Client: How does a small helical binder cover a site where greasy side chains lie among loops whose polar backbone needs hydrogen-bond partners? My target is the GmrSD restriction endonucleases C-terminal domain-containing protein from Alistipes putredinis.

Target sequence: MEKLHSPSVTSIYNDLQIEHIYLNTPKNGSIPLEFLSEEEYYSYVYRLGNVTLIESMINQAVNNYNDLSTDQWFYDKQSEYGKSSVCLTKLLDSKFYIGVNTALNRFKNDFQYNFTGWNKSSVEARQKILLELVFDTWRINDLRLDRVK

Starting minibinder, 71 residues: MSDDERRLARQIVRELEGEGDDDEPPEIAERAEAAGLPEAFLNLPEAARNIELDEEKLRLLLAFLRALRRR

This is the structural model for those sequences.
Amino acid sequence: MEKLHSPSVTSIYNDLQIEHIYLNTPKNGSIPLEFLSEEEYYSYVYRLGNVTLIESMINQAVNNYNDLSTDQWFYDKQSEYGKSSVCLTKLLDSKFYIGVNTALNRFKNDFQYNFTGWNKSSVEARQKILLELVFDTWRINDLRLDRVK
Amino acid sequence: MSDDERRLARQIVRELEGEGDDDEPPEIAERAEAAGLPEAFLNLPEAARNIELDEEKLRLLLAFLRALRRR
């Protein structure tokens, strides 16, 4: 019987809060011009590709950058995301240096998980990456969930 | 694979694709956390692990995804 050392991992994740990269209450009610309506905007806000998890202290810091009318809001949020211990959040910072971690470098390169800006296509691309990760990882009798008929 | 597992898998796929139902209880999301599903999701890029799902874990995963969508 194996003994996995995982207690520190579960305790770390008790502090996590949901982060909408495109937020559900934009400052001053402004939505980016690429969206045809508020309805379209919120259809992207709630997509899995627009959702991540962050530590509560980082969440407090990113709330300073929720004015979507600026050109720099995502760039500013990236600096805070890079501080996260959550892998899928940390890698949203396209400036993050991974060093010699070949698994993370391979992931970024193979899945093109590199976001220098945030727009509709970014949400869609991240969604597809997350789906593929889930399907590769979580299986029933070694069968991917998207192949269950 | 049971009929219930097959049904739950299809519901999970729809939820992941943004076509899921609206119903979820918060207590189920806490049980999903205790079962380690947020850890598996959060560290997928670093993990070289397969997670075999059964009916209980499928129910917990579905509830967790619905809770994420509602927030």

Consultant: It has to fit the nonpolar surface while making up for the water it displaces from polar groups. All the structures and binding effects I describe are predictions, not measurements. Each step is compared with the baseline, the best design so far.

Client: What does phenylalanine in place of Arg6 do in the binder's first helix?

Consultant: The design ranks worse. Arg6 lies against the target's Val148 and Lys149, and the variant cannot be placed reliably. A rigid ring may suit that spot less than a flexible chain.

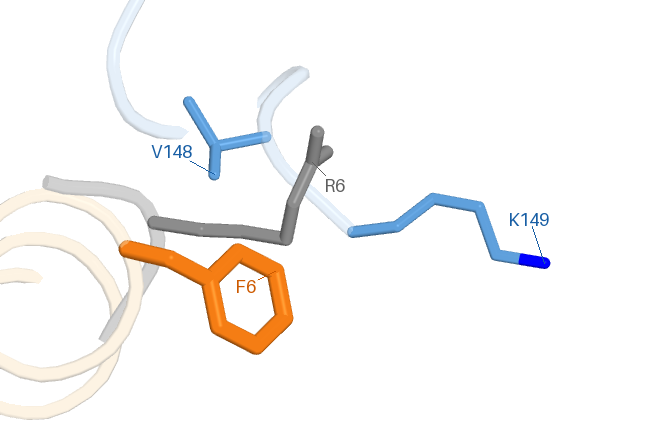
Phenylalanine in place of Arg6 near target Val148 and Lys149, with the old side chain gray, the new one orange and target residues blue. Dashes in these pictures mark polar contacts in a single prediction; the text counts only contacts that most of the models share.

Client: And alanine in place of Val13, along the same helix?

Consultant: Predicted affinity decreases sharply. Valine meets the target's Phe135 and Leu145. The variant's pose is uncertain, but a lone methyl group probably leaves this hydrophobic patch underfilled.

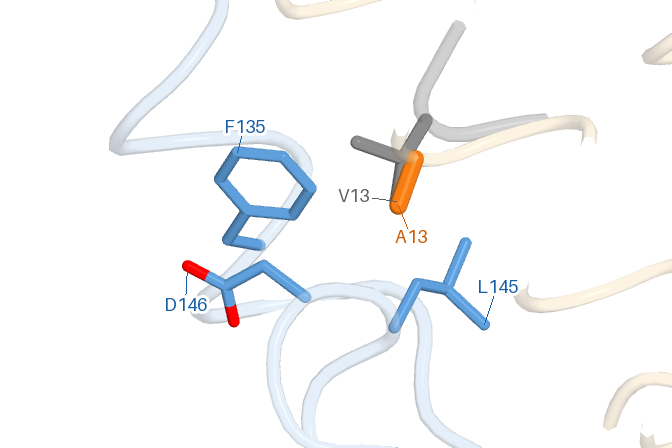
Alanine in place of Val13, with target Phe135 and Leu145.

Client: What about tyrosine in place of Ala9, between those positions?

Consultant: It ranks far worse. Ala9 sits against the target's Val148, and no dependable complex emerges with tyrosine. I infer that the helix approaches too closely to admit a large ring.

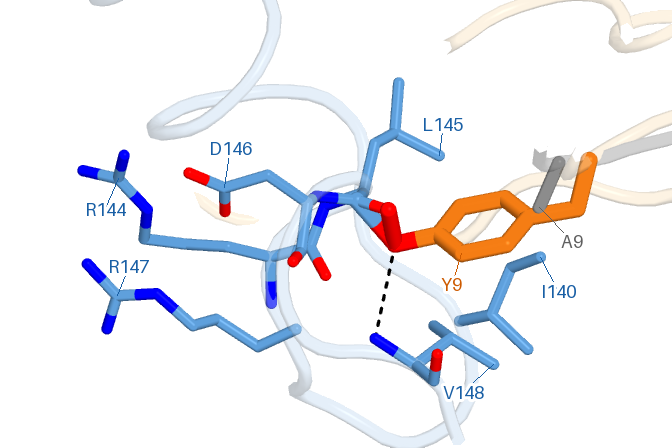
Tyrosine in place of Ala9, with target Ile140, Leu145 and Val148.

Client: Near the binder's C-terminus, how does asparagine in place of Arg69 fare?

Consultant: It underperforms in silico. Arg69 only grazes the target's Tyr46, and the variant's placement is unclear, so the contacts don't explain the loss.

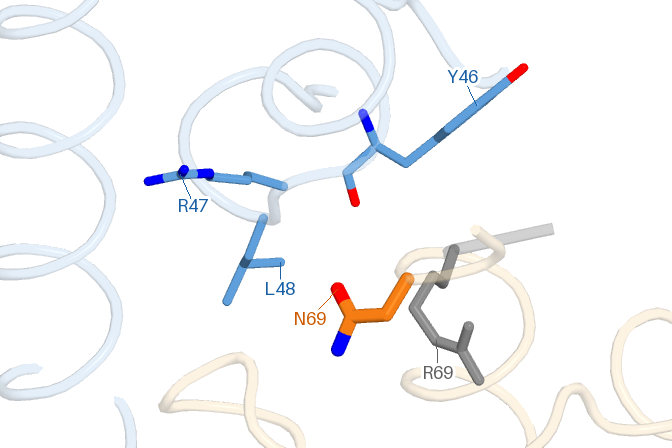
Asparagine in place of Arg69, with target Tyr46, Arg47 and Leu48.

Client: What of isoleucine in place of Glu46, in the loop after the third helix?

Consultant: Predicted affinity increases greatly, making this the baseline. Glutamate rests on the target's Leu104, while isoleucine covers Ala103 too. Trading a carboxylate for hydrocarbon plausibly suits this nonpolar surface. Contacts also shift elsewhere: binder Ile12 gains target Leu145, for example, while binder Leu68 loses target Ile18.

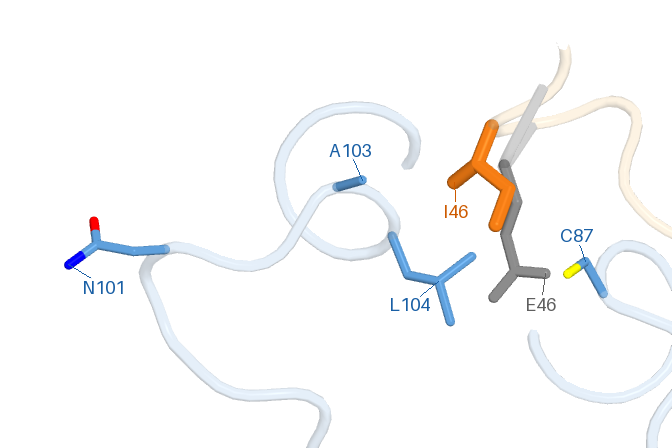
Isoleucine in place of Glu46, with target Cys87, Ala103 and Leu104.

Client: Suppose a step combines leucine in place of Pro38, glutamine in place of Pro45 and tyrosine in place of Arg69?

Consultant: That is predicted to bind far worse, with no trustworthy pose. In the baseline, Pro38 touches target Tyr13, Arg69 touches target Leu48, and Pro45 nestles among the target's Cys87, Leu88, Leu91 and Phe107. Polar glutamine in that hydrophobic cluster is a suspect, as is lost proline rigidity, but no substitution can be blamed alone.

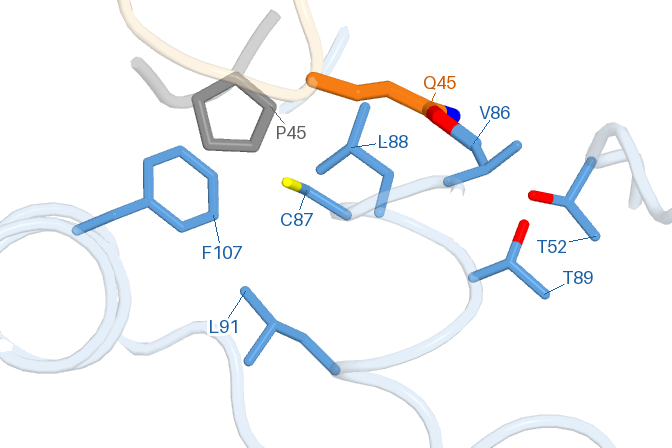
Glutamine in place of Pro45, with target Cys87, Leu88, Leu91 and Phe107.

Client: And aspartate in place of Arg49, further along the binder's loop?

Consultant: It ranks worse. Arginine lies against the target's Asp136, whereas aspartate merely brushes target Thr137. The shorter side chain loses reach, and its negative charge may be repelled by Asp136.

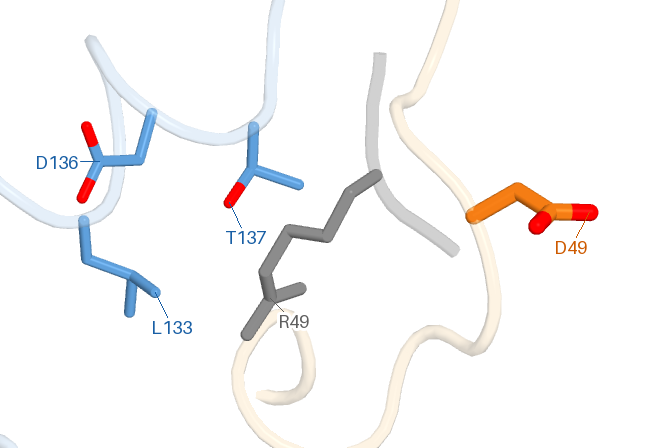
Aspartate in place of Arg49, with target Leu133, Asp136 and Thr137.

Client: How about histidine in place of Glu17, tryptophan in place of Glu33 and isoleucine in place of Arg69?

Consultant: Together they outperform the baseline in silico, and all are carried forward. In the second helix, Glu33 hardly reaches the target, while tryptophan lies on the target's Leu16 and Leu53. His17 firms up a glancing contact with target Leu131, and Ile69 keeps the contact with target Leu48. Binder Arg49 also gains a salt bridge to target Asp136. Better coverage of leucines is a plausible reason, though the credit can't be divided.

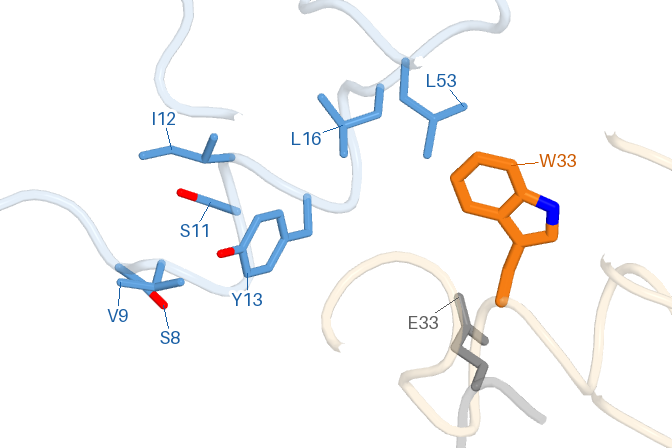
Tryptophan in place of Glu33, with target Tyr13, Leu16 and Leu53.

Client: What happens with aspartate in place of Leu44, just after the third helix?

Consultant: Predicted affinity decreases steeply. Leucine sits among the target's Leu133, Val134, Thr137 and Trp138, while aspartate holds no lasting contact. Burying a charge in that largely nonpolar patch is probably too costly. Binder Asn50 also loses its hydrogen bond to target Arg139.

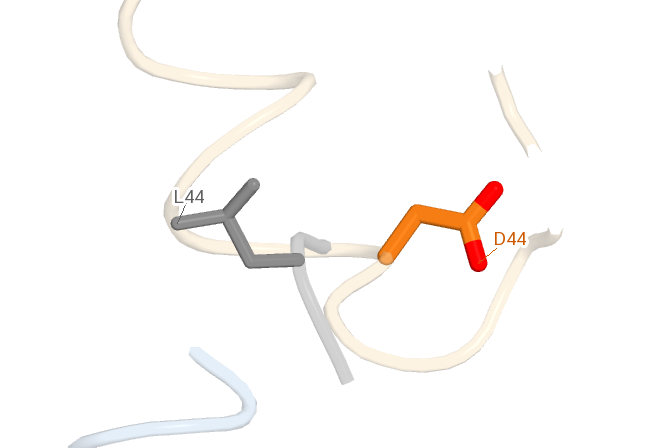
Aspartate in place of Leu44, with the old binder laid onto the new pose.

Client: And leucine in place of Phe41, within the third helix?

Consultant: This one is predicted to bind worse. Phenylalanine spans the target's Leu48 and Trp138, but leucine reaches only Trp138. Hydrophobicity alone seems insufficient without the ring's reach.

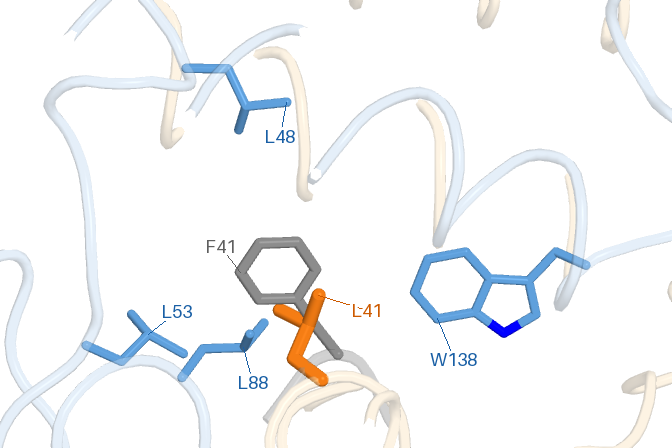
Leucine in place of Phe41, with target Leu48 and Trp138.

Client: Next door, what does tyrosine in place of Leu42 do?

Consultant: It ranks better and joins the baseline. Tyrosine keeps leucine's contacts with the target's Leu53 and Val86, adds Thr52 and Leu88, and hydrogen-bonds to the backbone of target Val51. Its own backbone also bonds with that of target Cys87 and Leu88. A ring with a polar tip appears to suit this mix of greasy side chains and available backbone.

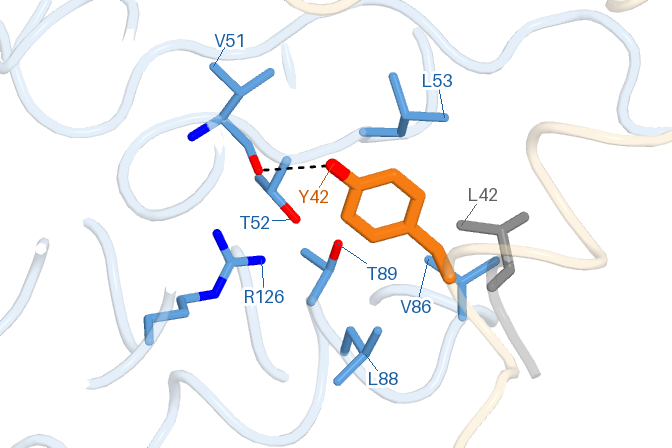
Tyrosine in place of Leu42, with target Val51, Thr52, Leu53, Val86 and Leu88.

Client: In the fourth helix, what about valine in place of Leu61?

Consultant: The ranking is essentially unchanged, so leucine stays. Both touch the target's Trp138, which may be why the smaller side chain is tolerated.

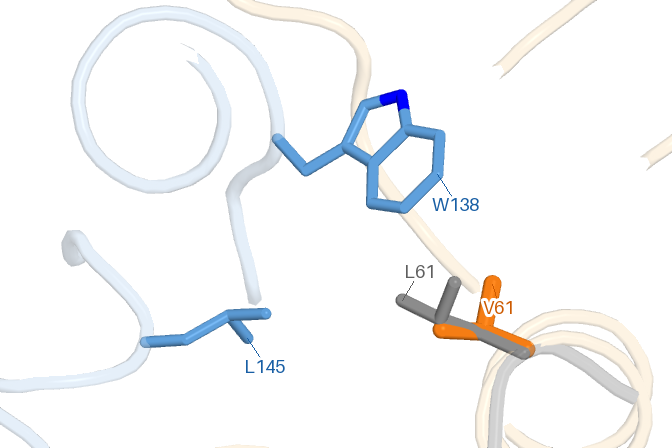
Valine in place of Leu61, with target Trp138 and Leu145.

Client: Back in the first helix, how does isoleucine in place of Arg10 fare?

Consultant: It underperforms badly in silico. Arginine hydrogen-bonds to the backbone of the target's Lys149, which isoleucine's side chain cannot do. Losing that tether is a likely cause, though the variant gives no reliable structure to inspect.

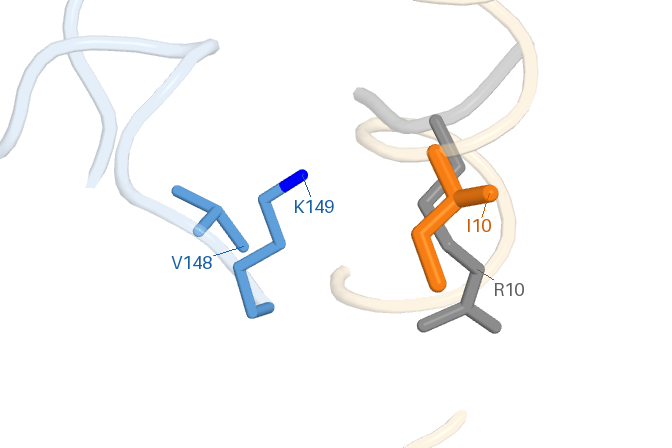
Isoleucine in place of Arg10, with target Val148 and Lys149.

Client: And leucine in place of Glu5, in that helix too?

Consultant: Predicted affinity holds about level, and the baseline stands. Leucine settles against the target's Ile140, which glutamate only skims. Among other shifts, however, binder Ile46 loses target Leu104 and binder Ile51 no longer rests on target Thr137, so gains and losses may cancel.

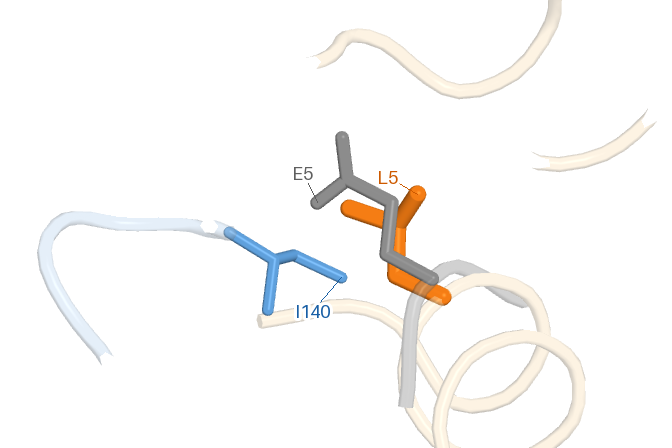
Leucine in place of Glu5, with target Ile140.

Client: What about tryptophan in place of Asn50, serine in place of Glu52 and phenylalanine in place of Leu61?

Consultant: The combination ranks worse. In the binder's loop, Asn50 hydrogen-bonds to the target's Thr137 and Arg139, while Glu52 lies on target Ile140 and bonds to the backbone of target Asn141. Their replacements make only faint contact. Phe61 keeps target Trp138 and adds Val134. The lost hydrogen bonds may outweigh that gain, but this step doesn't separate the effects.

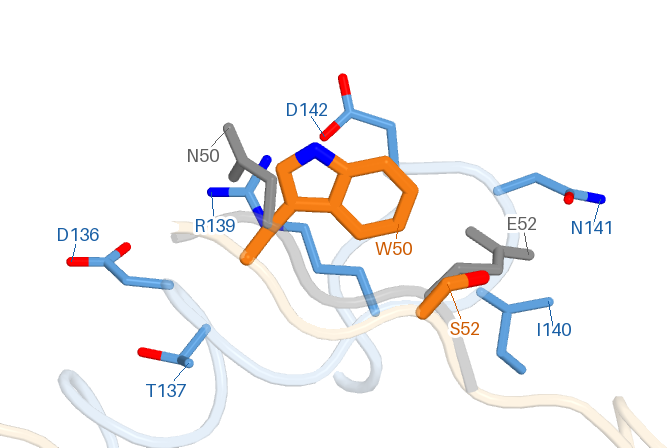
Serine in place of Glu52 and tryptophan in place of Asn50, with target Thr137, Arg139, Ile140 and Asn141.

Client: And lysine in place of Glu39, phenylalanine in place of Tyr42 and tryptophan in place of Ile69?

Consultant: Predicted affinity decreases. Lys39 touches target Leu16 as glutamate does, and Trp69 extends from target Leu48 to Tyr46 and Arg47. Phe42 retains much of the packing but loses the hydrogen bonds to target Val51 and Cys87, and binder Ile46 slips off target Cys87 and Leu104. The missing hydroxyl may matter, though the other substitutions could also be responsible.

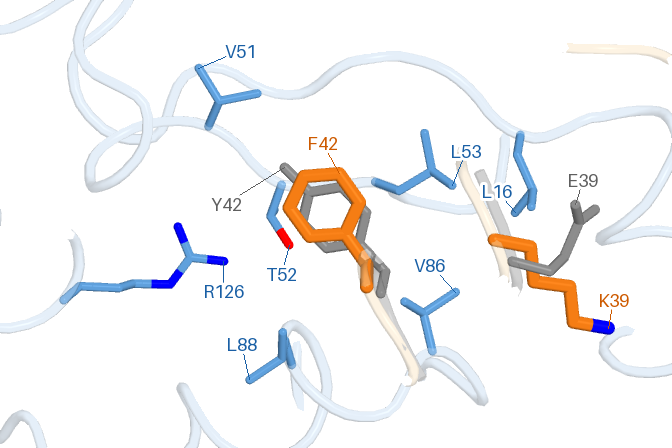
Phenylalanine in place of Tyr42 and lysine in place of Glu39, with target Leu16, Val51, Leu53 and Leu88.

Client: Which design comes out best overall?

Consultant: The one carrying His17, Trp33, Tyr42, Ile46 and Ile69. It ranks far better than the start, and its interface is predicted with confidence.

Its sequence: MSDDERRLARQIVRELHGEGDDDEPPEIAERAWAAGLPEAFYNLPIAARNIELDEEKLRLLLAFLRALIRR

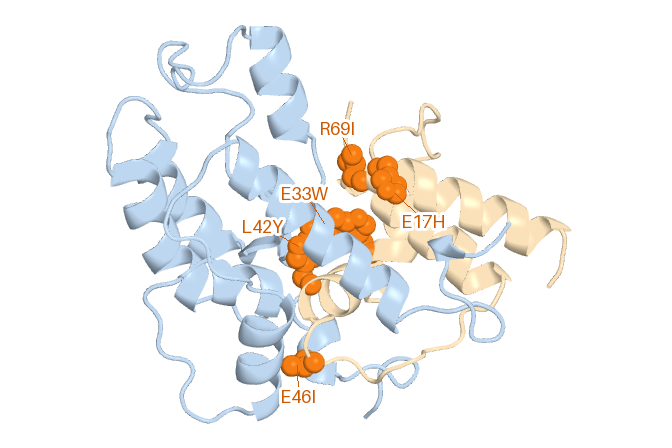
The whole final complex, with the target pale blue, the binder pale orange and side chains that differ from the start as orange spheres.

Client: So what does this target want from a binder?

Consultant: The predictions favor a hydrophobic center on the binder: Phe41 and Leu44 against target Trp138, Ile46 by target Leu104, and Tyr42 combining packing with a hydrogen bond to target backbone. In the first helix, they favor small Ala9, space-filling Val13, and arginines at 6 and 10 facing the target's C-terminus. Arginine is also preferred to aspartate at 49, near target Asp136.

Support for the binder's His17, Trp33 and Ile69 over target leucines comes only from a combined step. The case for keeping Pro45 and the hydrogen-bonding Asn50 and Glu52 is similarly indirect. Positions 5 and 61 allow some latitude.

The predictions argue against carboxylates on the nonpolar patches, bulk at binder position 9, smaller side chains at 13 or 41, and giving up hydrogen bonds to the target's backbone for extra hydrocarbon.